Designing a nanobody against a bacterial DUF5678 domain-containing protein

This site asks a binder to cover greasy side chains while accommodating the charges among them. The target, a bacterial DUF5678 domain-containing protein, presents aromatic and aliphatic residues on helices, strands and loops, interspersed with acidic and basic groups. Burying nonpolar surface is generally favorable, but a polar group taken out of water usually needs a new partner.

The target sequence is: MLKRGTPEFERYWEDQEWALDHYTELMAQYLDQWVAVVNKQVVAAGEGIKEARRVAKEKTGEEHIPVIFLEGSFRVY

The starting binder, a nanobody of 125 residues, is: QVQLVESGGGSVQAGGSLRLSCAASGNGASDFDLGWFRQGPGKEREGVASISKLFDLTYYTDSVKGRFTISQDNAKNTIYLQMNSLKPEDTAMYFCAGVEWFPYRGKILLRPHYWGRGTQVTVSS

Structure prediction before any mutation:
Amino acid sequence: MLKRGTPEFERYWEDQEWALDHYTELMAQYLDQWVAVVNKQVVAAGEGIKEARRVAKEKTGEEHIPVIFLEGSFRVY
Amino acid sequence: QVQLVESGGGSVQAGGSLRLSCAASGNGASDFDLGWFRQGPGKEREGVASISKLFDLTYYTDSVKGRFTISQDNAKNTIYLQMNSLKPEDTAMYFCAGVEWFPYRGKILLRPHYWGRGTQVTVSS
Repeated sequence: MLKRGTPEFERYWEDQEWALDHYTELMAQYLDQWVAVVNKQVVAAGEGIKEARRVAKEKTGEEHIPVIFLEGSFRVY
Repeated sequence: QVQLVESGGGSVQAGGSLRLSCAASGNGASDFDLGWFRQGPGKEREGVASISKLFDLTYYTDSVKGRFTISQDNAKNTIYLQMNSLKPEDTAMYFCAGVEWFPYRGKILLRPHYWGRGTQVTVSS
């Protein structure tokens, strides 16, 4: 669980927002892949969400890492 | 493969109540939060409510605040939507979805990855 107001929460939130702001650029490189983002950088990518998260945790030591799927049709509500 | 099964829809008079349930199962179901969306006649699909296990937060669209309550039972991997003080405007097909939560410019955006088949809610005058 990631608590609002902690540095970890804010970093998670910032990284996720960064990925959304750069979605087109990320899609050009990582189409149909899950990408894990830490400190506004892609640190792992792959076809499985769990594998991308696992590799990212090993590389960075972060407990909570946003992992975002890149697809040509992206819809939010 | 994720499966989402909604139940609890039906017809009620204005002012009435209904409780929707959505049970999630299958490989990968725990990788997403769950939320409710709806699509009324001639309208675009819209987010209604979602609850995040990771952030321990709830989201409600403005038109249902104070009337609808989302809750979860993590042991059953199920979410519920208690809908009180129902209005004809709440008439819609209600869908459960597996979602990612995205903060953006002071708002919460929901990105659905999986959809249930939907359950109809009809509110008559």

All structures and outcomes here are computed predictions, and none has been measured. Numbering is sequential along each chain and follows no antibody scheme. Each mutant is built on the best design so far, called the parent sequence, and compared with it.

In the starting model, the binder's CDR1 meets target W34 and I49, and CDR2 lies against the target's N-terminal loop and the nearby helix. CDR3 stretches from that helix to the target's C-terminal tail, where binder framework residues F37 and W115 help cover target Y77.

The first mutant is E100Y, in CDR3, where the glutamate only grazes target W34, V67, I68 and F69. If the binder is given E100Y, it is predicted to bind about as well as before, so the parent sequence stays. The tyrosine rests against target W34, but binder Y104 and R105 lose their hydrogen bonds to target D21 and E17, and binder F102 leaves target F74. The new aromatic contact may be offset by these losses along the loop.

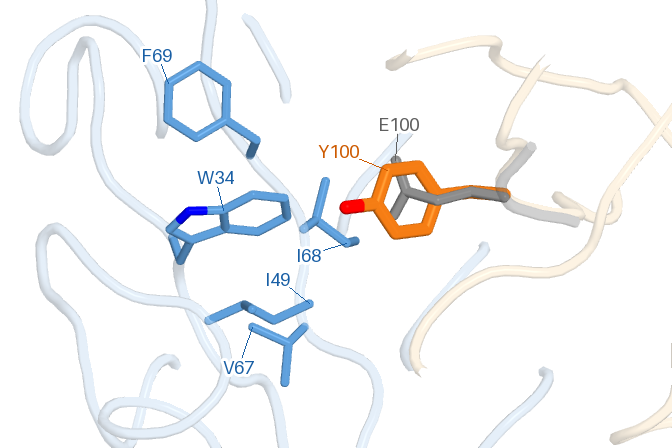
E100Y is shown with the old side chain in gray, the new one in orange, and target W34, I49, V67, I68 and F69 in blue. Dashes in these pictures mark polar contacts in a single prediction; the description keeps to bonds found in a majority of the models.

R105Y changes a CDR3 arginine whose backbone hydrogen bonds to target E17. Swap in R105Y and predicted binding ends up much like that of the parent sequence, so the edit is set aside. The tyrosine keeps the backbone bond, lies against target E17 and D21, and hydrogen bonds to D21. These contacts may simply compensate for removing a positive charge near two acids.

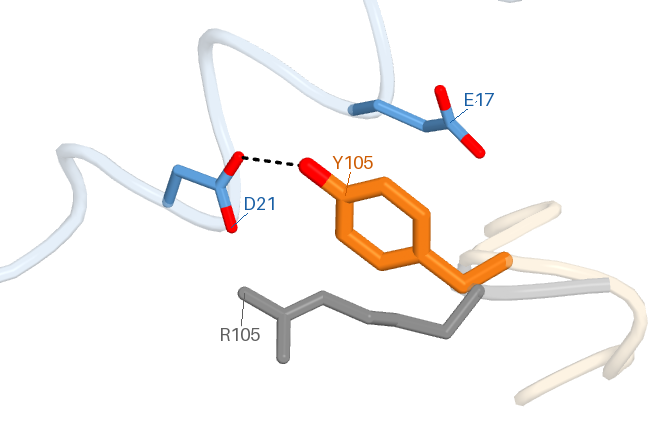
R105Y is shown beside target E17 and D21.

L57Y replaces a CDR2 leucine that leans on target R4. For this mutant the prediction is essentially unchanged binding, and the leucine stays. The tyrosine hydrogen bonds to target R4 and touches both R4 and W13, while binder R111 loses contact with target V76. There appears to be room for a ring here, but little reward for it.

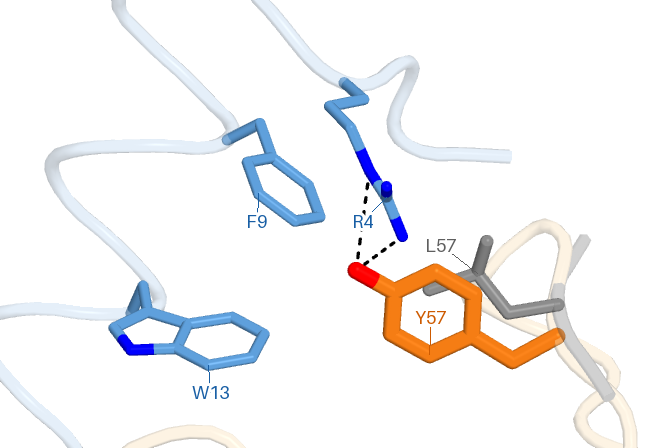
L57Y is shown with target R4, F9 and W13.

E100Q puts an amide in place of the CDR3 carboxylate that sits loosely by target W34, V67, I68 and F69. Given E100Q, the binder is expected to bind the target better, and this mutant becomes the parent sequence. The glutamine hydrogen bonds to the backbone of target V67, although binder F102 loses its contact with target F74. An amide can donate a hydrogen bond where a carboxylate cannot, which plausibly explains the gain. Tyrosine also removes the charge without helping, so the size and bonding of glutamine seem to matter.

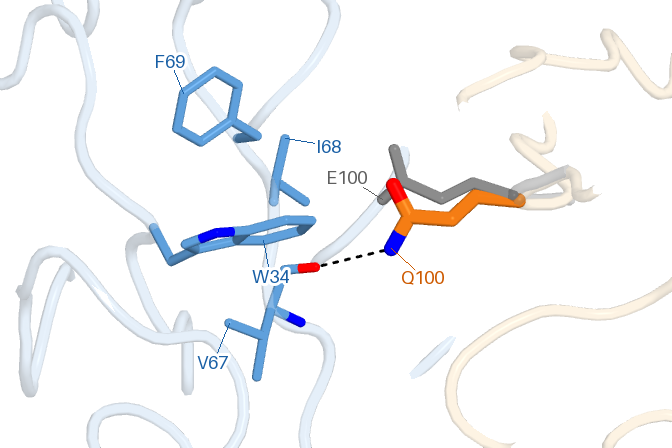
E100Q is shown with target W34, V67, I68 and F69.

F32M+I108A alters the CDR1 phenylalanine on target W34 and the CDR3 isoleucine on target W13. Swap in this pair and the model gives a weaker binder, so neither edit is kept. M32 only brushes target W34 and I49, and A108 no longer reaches target W13. Binder W115 also comes away from target Y77. Poorer cover of the target's tryptophans is a likely cause, though the cost cannot be divided between the edits.

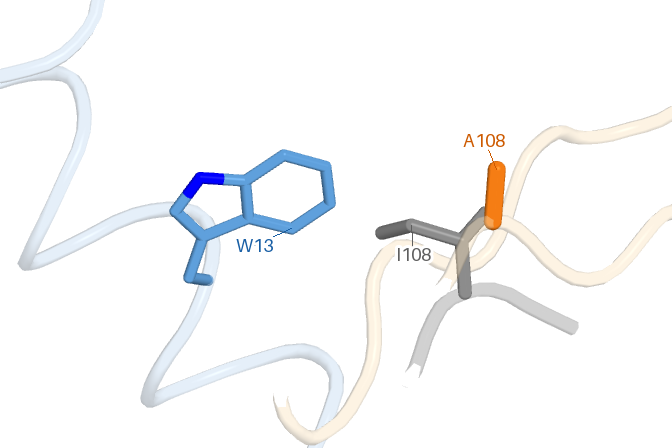
I108A is shown next to target W13.

L110K changes a CDR3 residue that pairs backbone to backbone with target Y77. The computed call is weakened binding relative to the parent sequence, and the edit is dropped. The backbone bond survives, but binder W115 loses contact with target Y77, and a salt bridge that the parent sequence makes between binder D31 and target K50 disappears. A charged side chain may be a poor fit for the nonpolar surroundings of the target's tail.

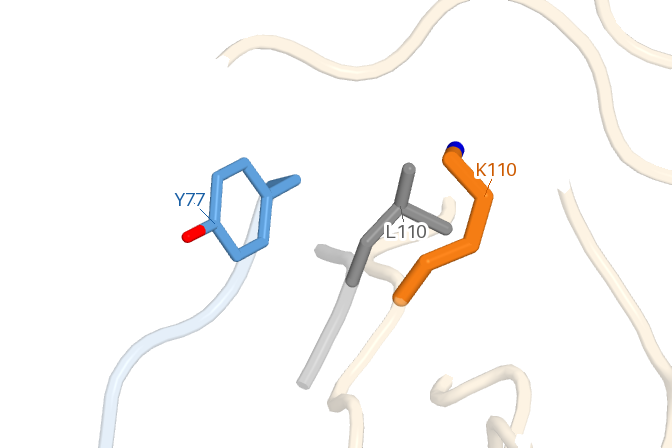
L110K is shown beside target Y77.

L57K+L109Y replaces the CDR2 leucine, which in the current parent sequence touches target W13, and a CDR3 leucine resting on target V76. If the binder receives both edits, it is predicted to bind worse, so both leucines stay. Y109 still meets target V76, but K57 brings a positive charge close to target R4. The salt bridge from binder D31 to target K50 and the hydrogen bond from binder R111 to target Y23 are lost. Charge repulsion is a reasonable suspect, although neither edit is tested alone.

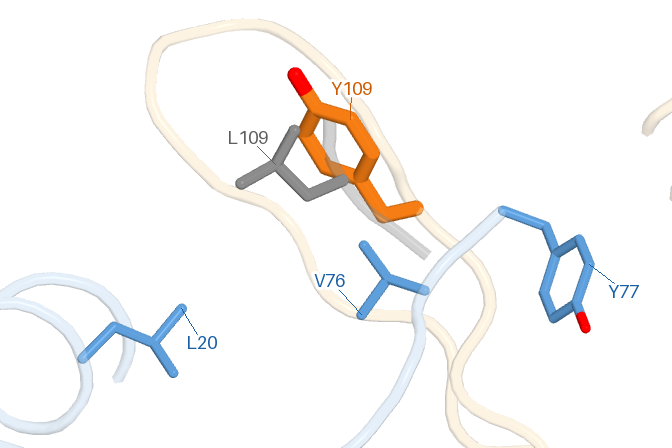
L109Y is shown with target L20, V76 and Y77.

S30Y+L57Y places tyrosines at a CDR1 serine that skims target K50 and at the CDR2 leucine on target W13. With these swapped in, the binder ends up weaker in the prediction, and the parent sequence stands. Y57 again hydrogen bonds to target R4 and touches R4 and W13, while Y30 finds no lasting partner. Since L57Y alone is neutral in the starting design, suspicion falls on S30Y, but the contacts do not explain the loss.

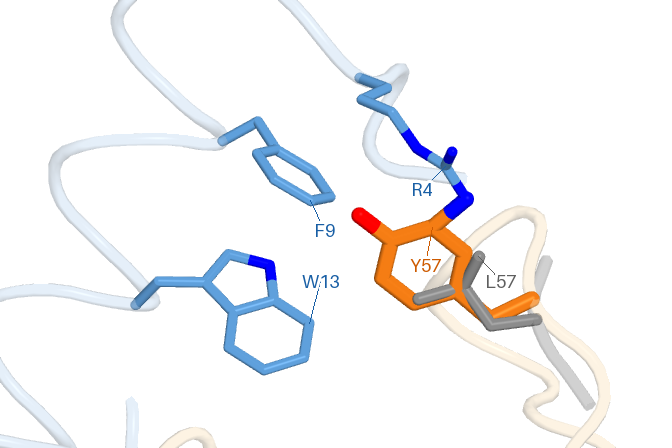
L57Y is shown among target R4, F9 and W13.

D56G removes a CDR2 side chain that lies against target M1. Here the call is for about the same predicted binding as the parent sequence, and the edit is not adopted. Glycine hardly reaches target M1, which suggests that the aspartate's contact there is worth little.

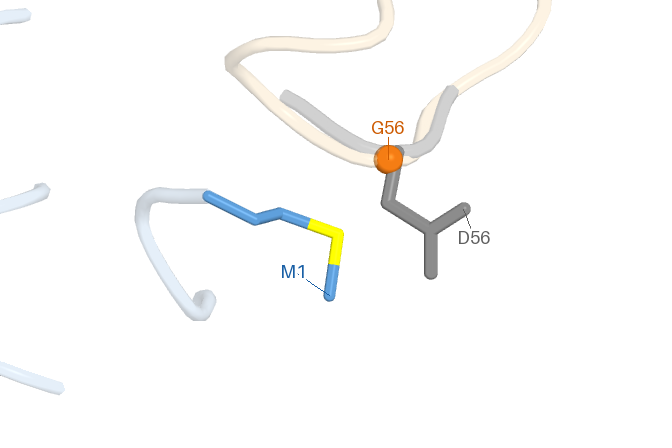
D56G is shown next to target M1.

D56A+I108M changes the same aspartate on target M1, along with the CDR3 isoleucine on target W13. If the binder is given this pair, it is expected to bind much as before, and the parent sequence is retained. Each new side chain keeps its predecessor's partner. Binder F102 trades target I68 for V76, and binder F55 loses target W13. Both edited positions seem to tolerate substitutes that preserve the local contact.

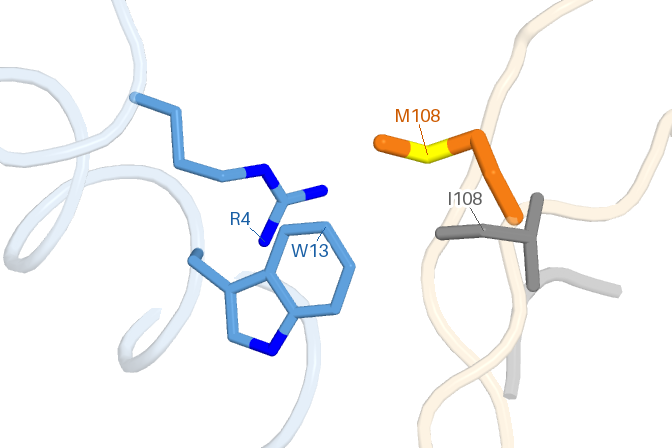
I108M is shown with target R4 and W13.

R111M replaces a CDR3 arginine that hydrogen bonds to target Y23 and the backbone of F69, forms a salt bridge with target E71, and lies across target F74 and V76. Swap in R111M and the binder ends up stronger in the model, making this the new parent sequence. Methionine gives up those polar bonds and nestles against target Y23, F74 and V76. Binder H113 now touches target F69 and hydrogen bonds to E71, while binder D31 loses its salt bridges to target K50 and R53. This largely nonpolar patch may prefer a neutral occupant, since the arginine's bonds might not repay the cost of partly burying its charge.

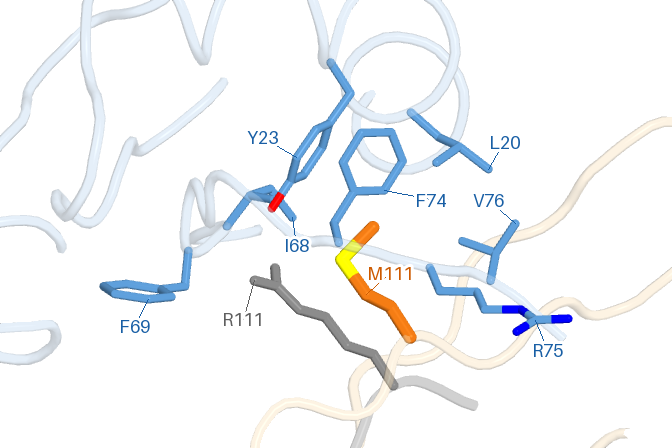
R111M is shown with target L20, Y23, I68, F69, F74, R75 and V76.

P103L+M111N edits the CDR3 proline lying on target W13, Q16 and E17, and the methionine against target Y23, F74 and V76. The predicted result is improved binding relative to the parent sequence, and both edits are carried forward. L103 contacts target F9 and W13, and its backbone hydrogen bonds to target Q16. N111 stays on target F74 and hydrogen bonds to the backbone of target R75. Binder D31 regains its salt bridges, while binder I108 leaves target W13 and binder H113 loses its bond to target E71. Leucine offers a backbone NH that proline lacks, and asparagine offers hydrogen bonding without charge, so either or both could be responsible.

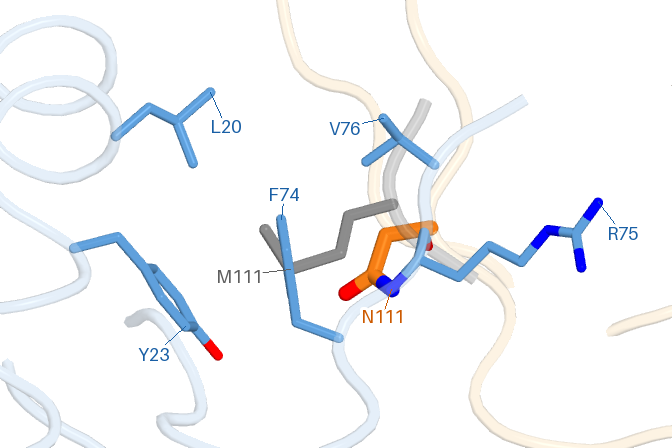
M111N is shown with target L20, Y23, F74, R75 and V76.

N111D exchanges that amide, on target F74 and bonded to the R75 backbone, for a carboxylate of nearly the same shape. Given N111D, the binder is predicted to bind far worse, so asparagine stays. The aspartate touches target F74 and V76, but loses the backbone bond and sits near the like charge of target E71. A salt bridge between binder E44 and target R75 also goes. Repulsion and the missing hydrogen bond donor probably act together.

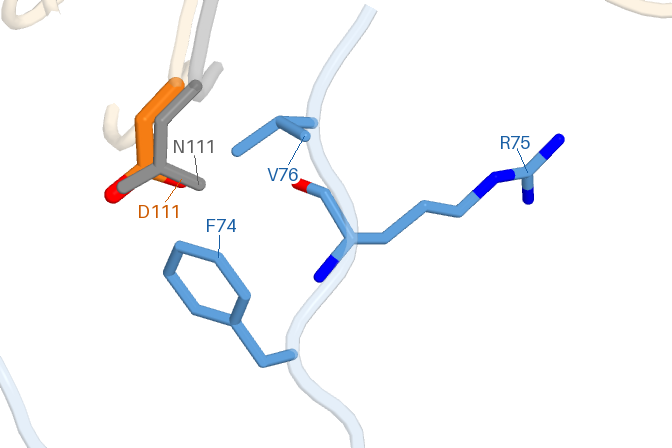
N111D is shown beside target F74, R75 and V76.

F32V+F55I replaces the CDR1 ring on target W34 and the CDR2 ring that sits among target L2, F9, Y12 and W13. Swap these in and the expected result is a much weaker binder, which is not kept. V32 leaves target W34 and only grazes I49, while I55 holds target F9 and W13 but loses L2 and Y12. Smaller branched side chains apparently cannot span these aromatic surfaces, although each edit's share is unknown.

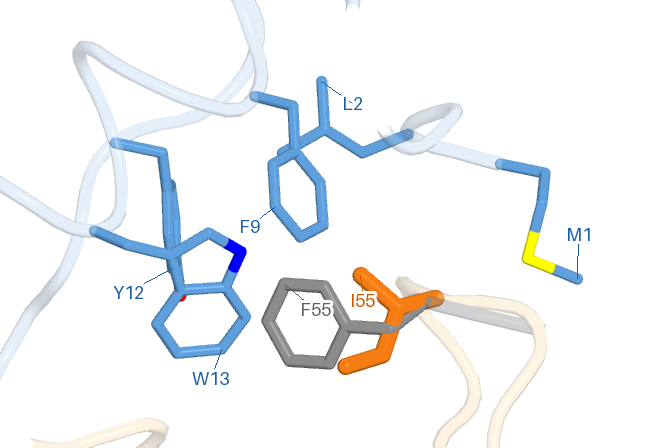
F55I is shown with target M1, L2, F9, Y12 and W13.

L109P+L110V changes neighboring CDR3 leucines, the first resting on target V76 and the second paired with the backbone of target Y77. The computed call is greatly weakened binding, and the parent sequence stands. V110 keeps the backbone bond, but P109 makes only glancing contact with the tail. Binder F102 loses target V76, and the salt bridges from binder D31 and E44 to target K50 and R75 disappear. Proline and a beta-branched valine may restrict the loop so that it fits the tail poorly.

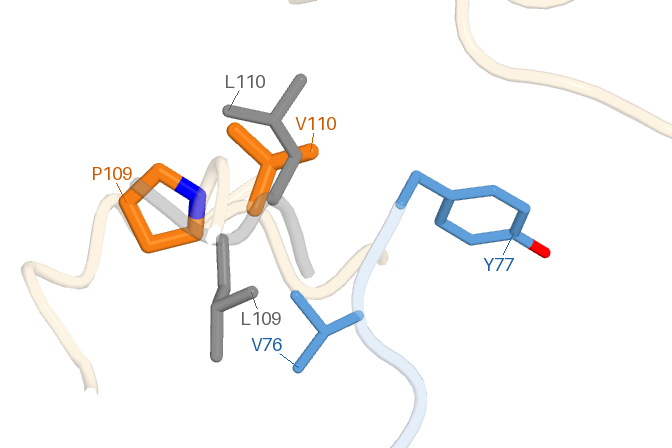
L109P+L110V is shown beside target V76 and Y77.

W101I+R105Y edits two CDR3 residues. The tryptophan's backbone hydrogen bonds to target Q16, and the arginine now forms salt bridges with target E17 and D21 as well as its backbone bond to E17. If the binder is given both edits, it is expected to bind the target better, and this mutant becomes the parent sequence. I101 only brushes target W13, while Y105 keeps the backbone bond, lies against both acids and hydrogen bonds to target D21. In CDR2, binder D56 gains a backbone pairing with target L2 and binder L57 meets target W13, though binder L54 leaves target Y12. R105Y alone is neutral in the starting design, so the gain may come from W101I, from the combination, or from the changed loop around them.

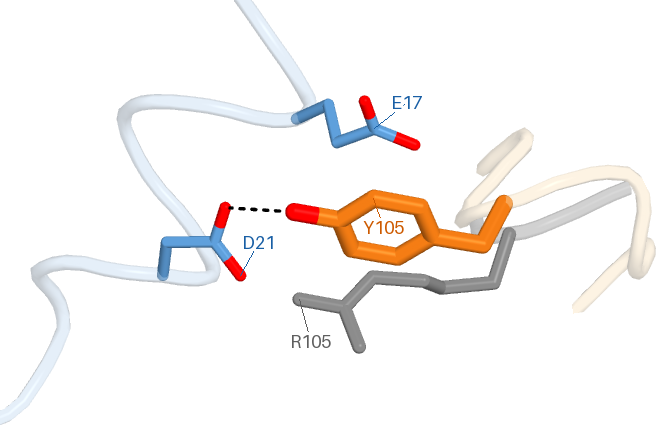
R105Y is shown with target E17 and D21.

The best design overall carries E100Q+W101I+P103L+R105Y+R111N, all in CDR3. It is predicted to bind far better than the starting design, and its interface is modelled with confidence.

Its sequence is: QVQLVESGGGSVQAGGSLRLSCAASGNGASDFDLGWFRQGPGKEREGVASISKLFDLTYYTDSVKGRFTISQDNAKNTIYLQMNSLKPEDTAMYFCAGVQIFLYYGKILLNPHYWGRGTQVTVSS

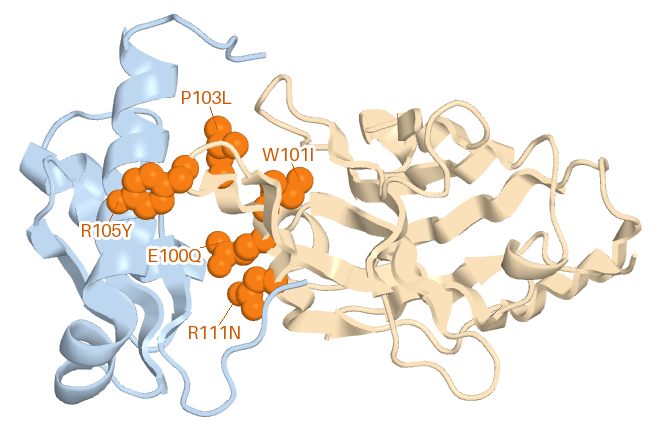
The whole final complex is shown with the target in pale blue, the binder in pale orange, and the side chains that differ from the start as orange spheres.

The predictions favor a binder that covers the target's aromatic residues with large nonpolar side chains. Binder F32 sits on target W34, binder F55 and L103 share target F9 and W13, and binder F102 spans target L20, I68, F74 and V76. Along the target's tail, the favored designs keep leucines at binder 109 and 110, with the backbone paired to target Y77. Binder 56 is more permissive, and binder 57 accepts leucine or tyrosine.

Near exposed target backbone, the predictions favor neutral amides, with binder Q100 bonding to target V67 and binder N111 to target R75. They also favor methionine over arginine at 111. In the best design, binder Y104 and Y105 meet the acidic target E17 and D21, and binder D31 pairs with target K50 and R53. The clearest thing to avoid is a negative charge at binder 111, followed by lysine at 110. On the evidence of paired edits, the predictions also disfavor shrinking binder F32, F55 or I108, putting proline at 109 or tyrosine at 30, and placing lysine at 57 beside target R4.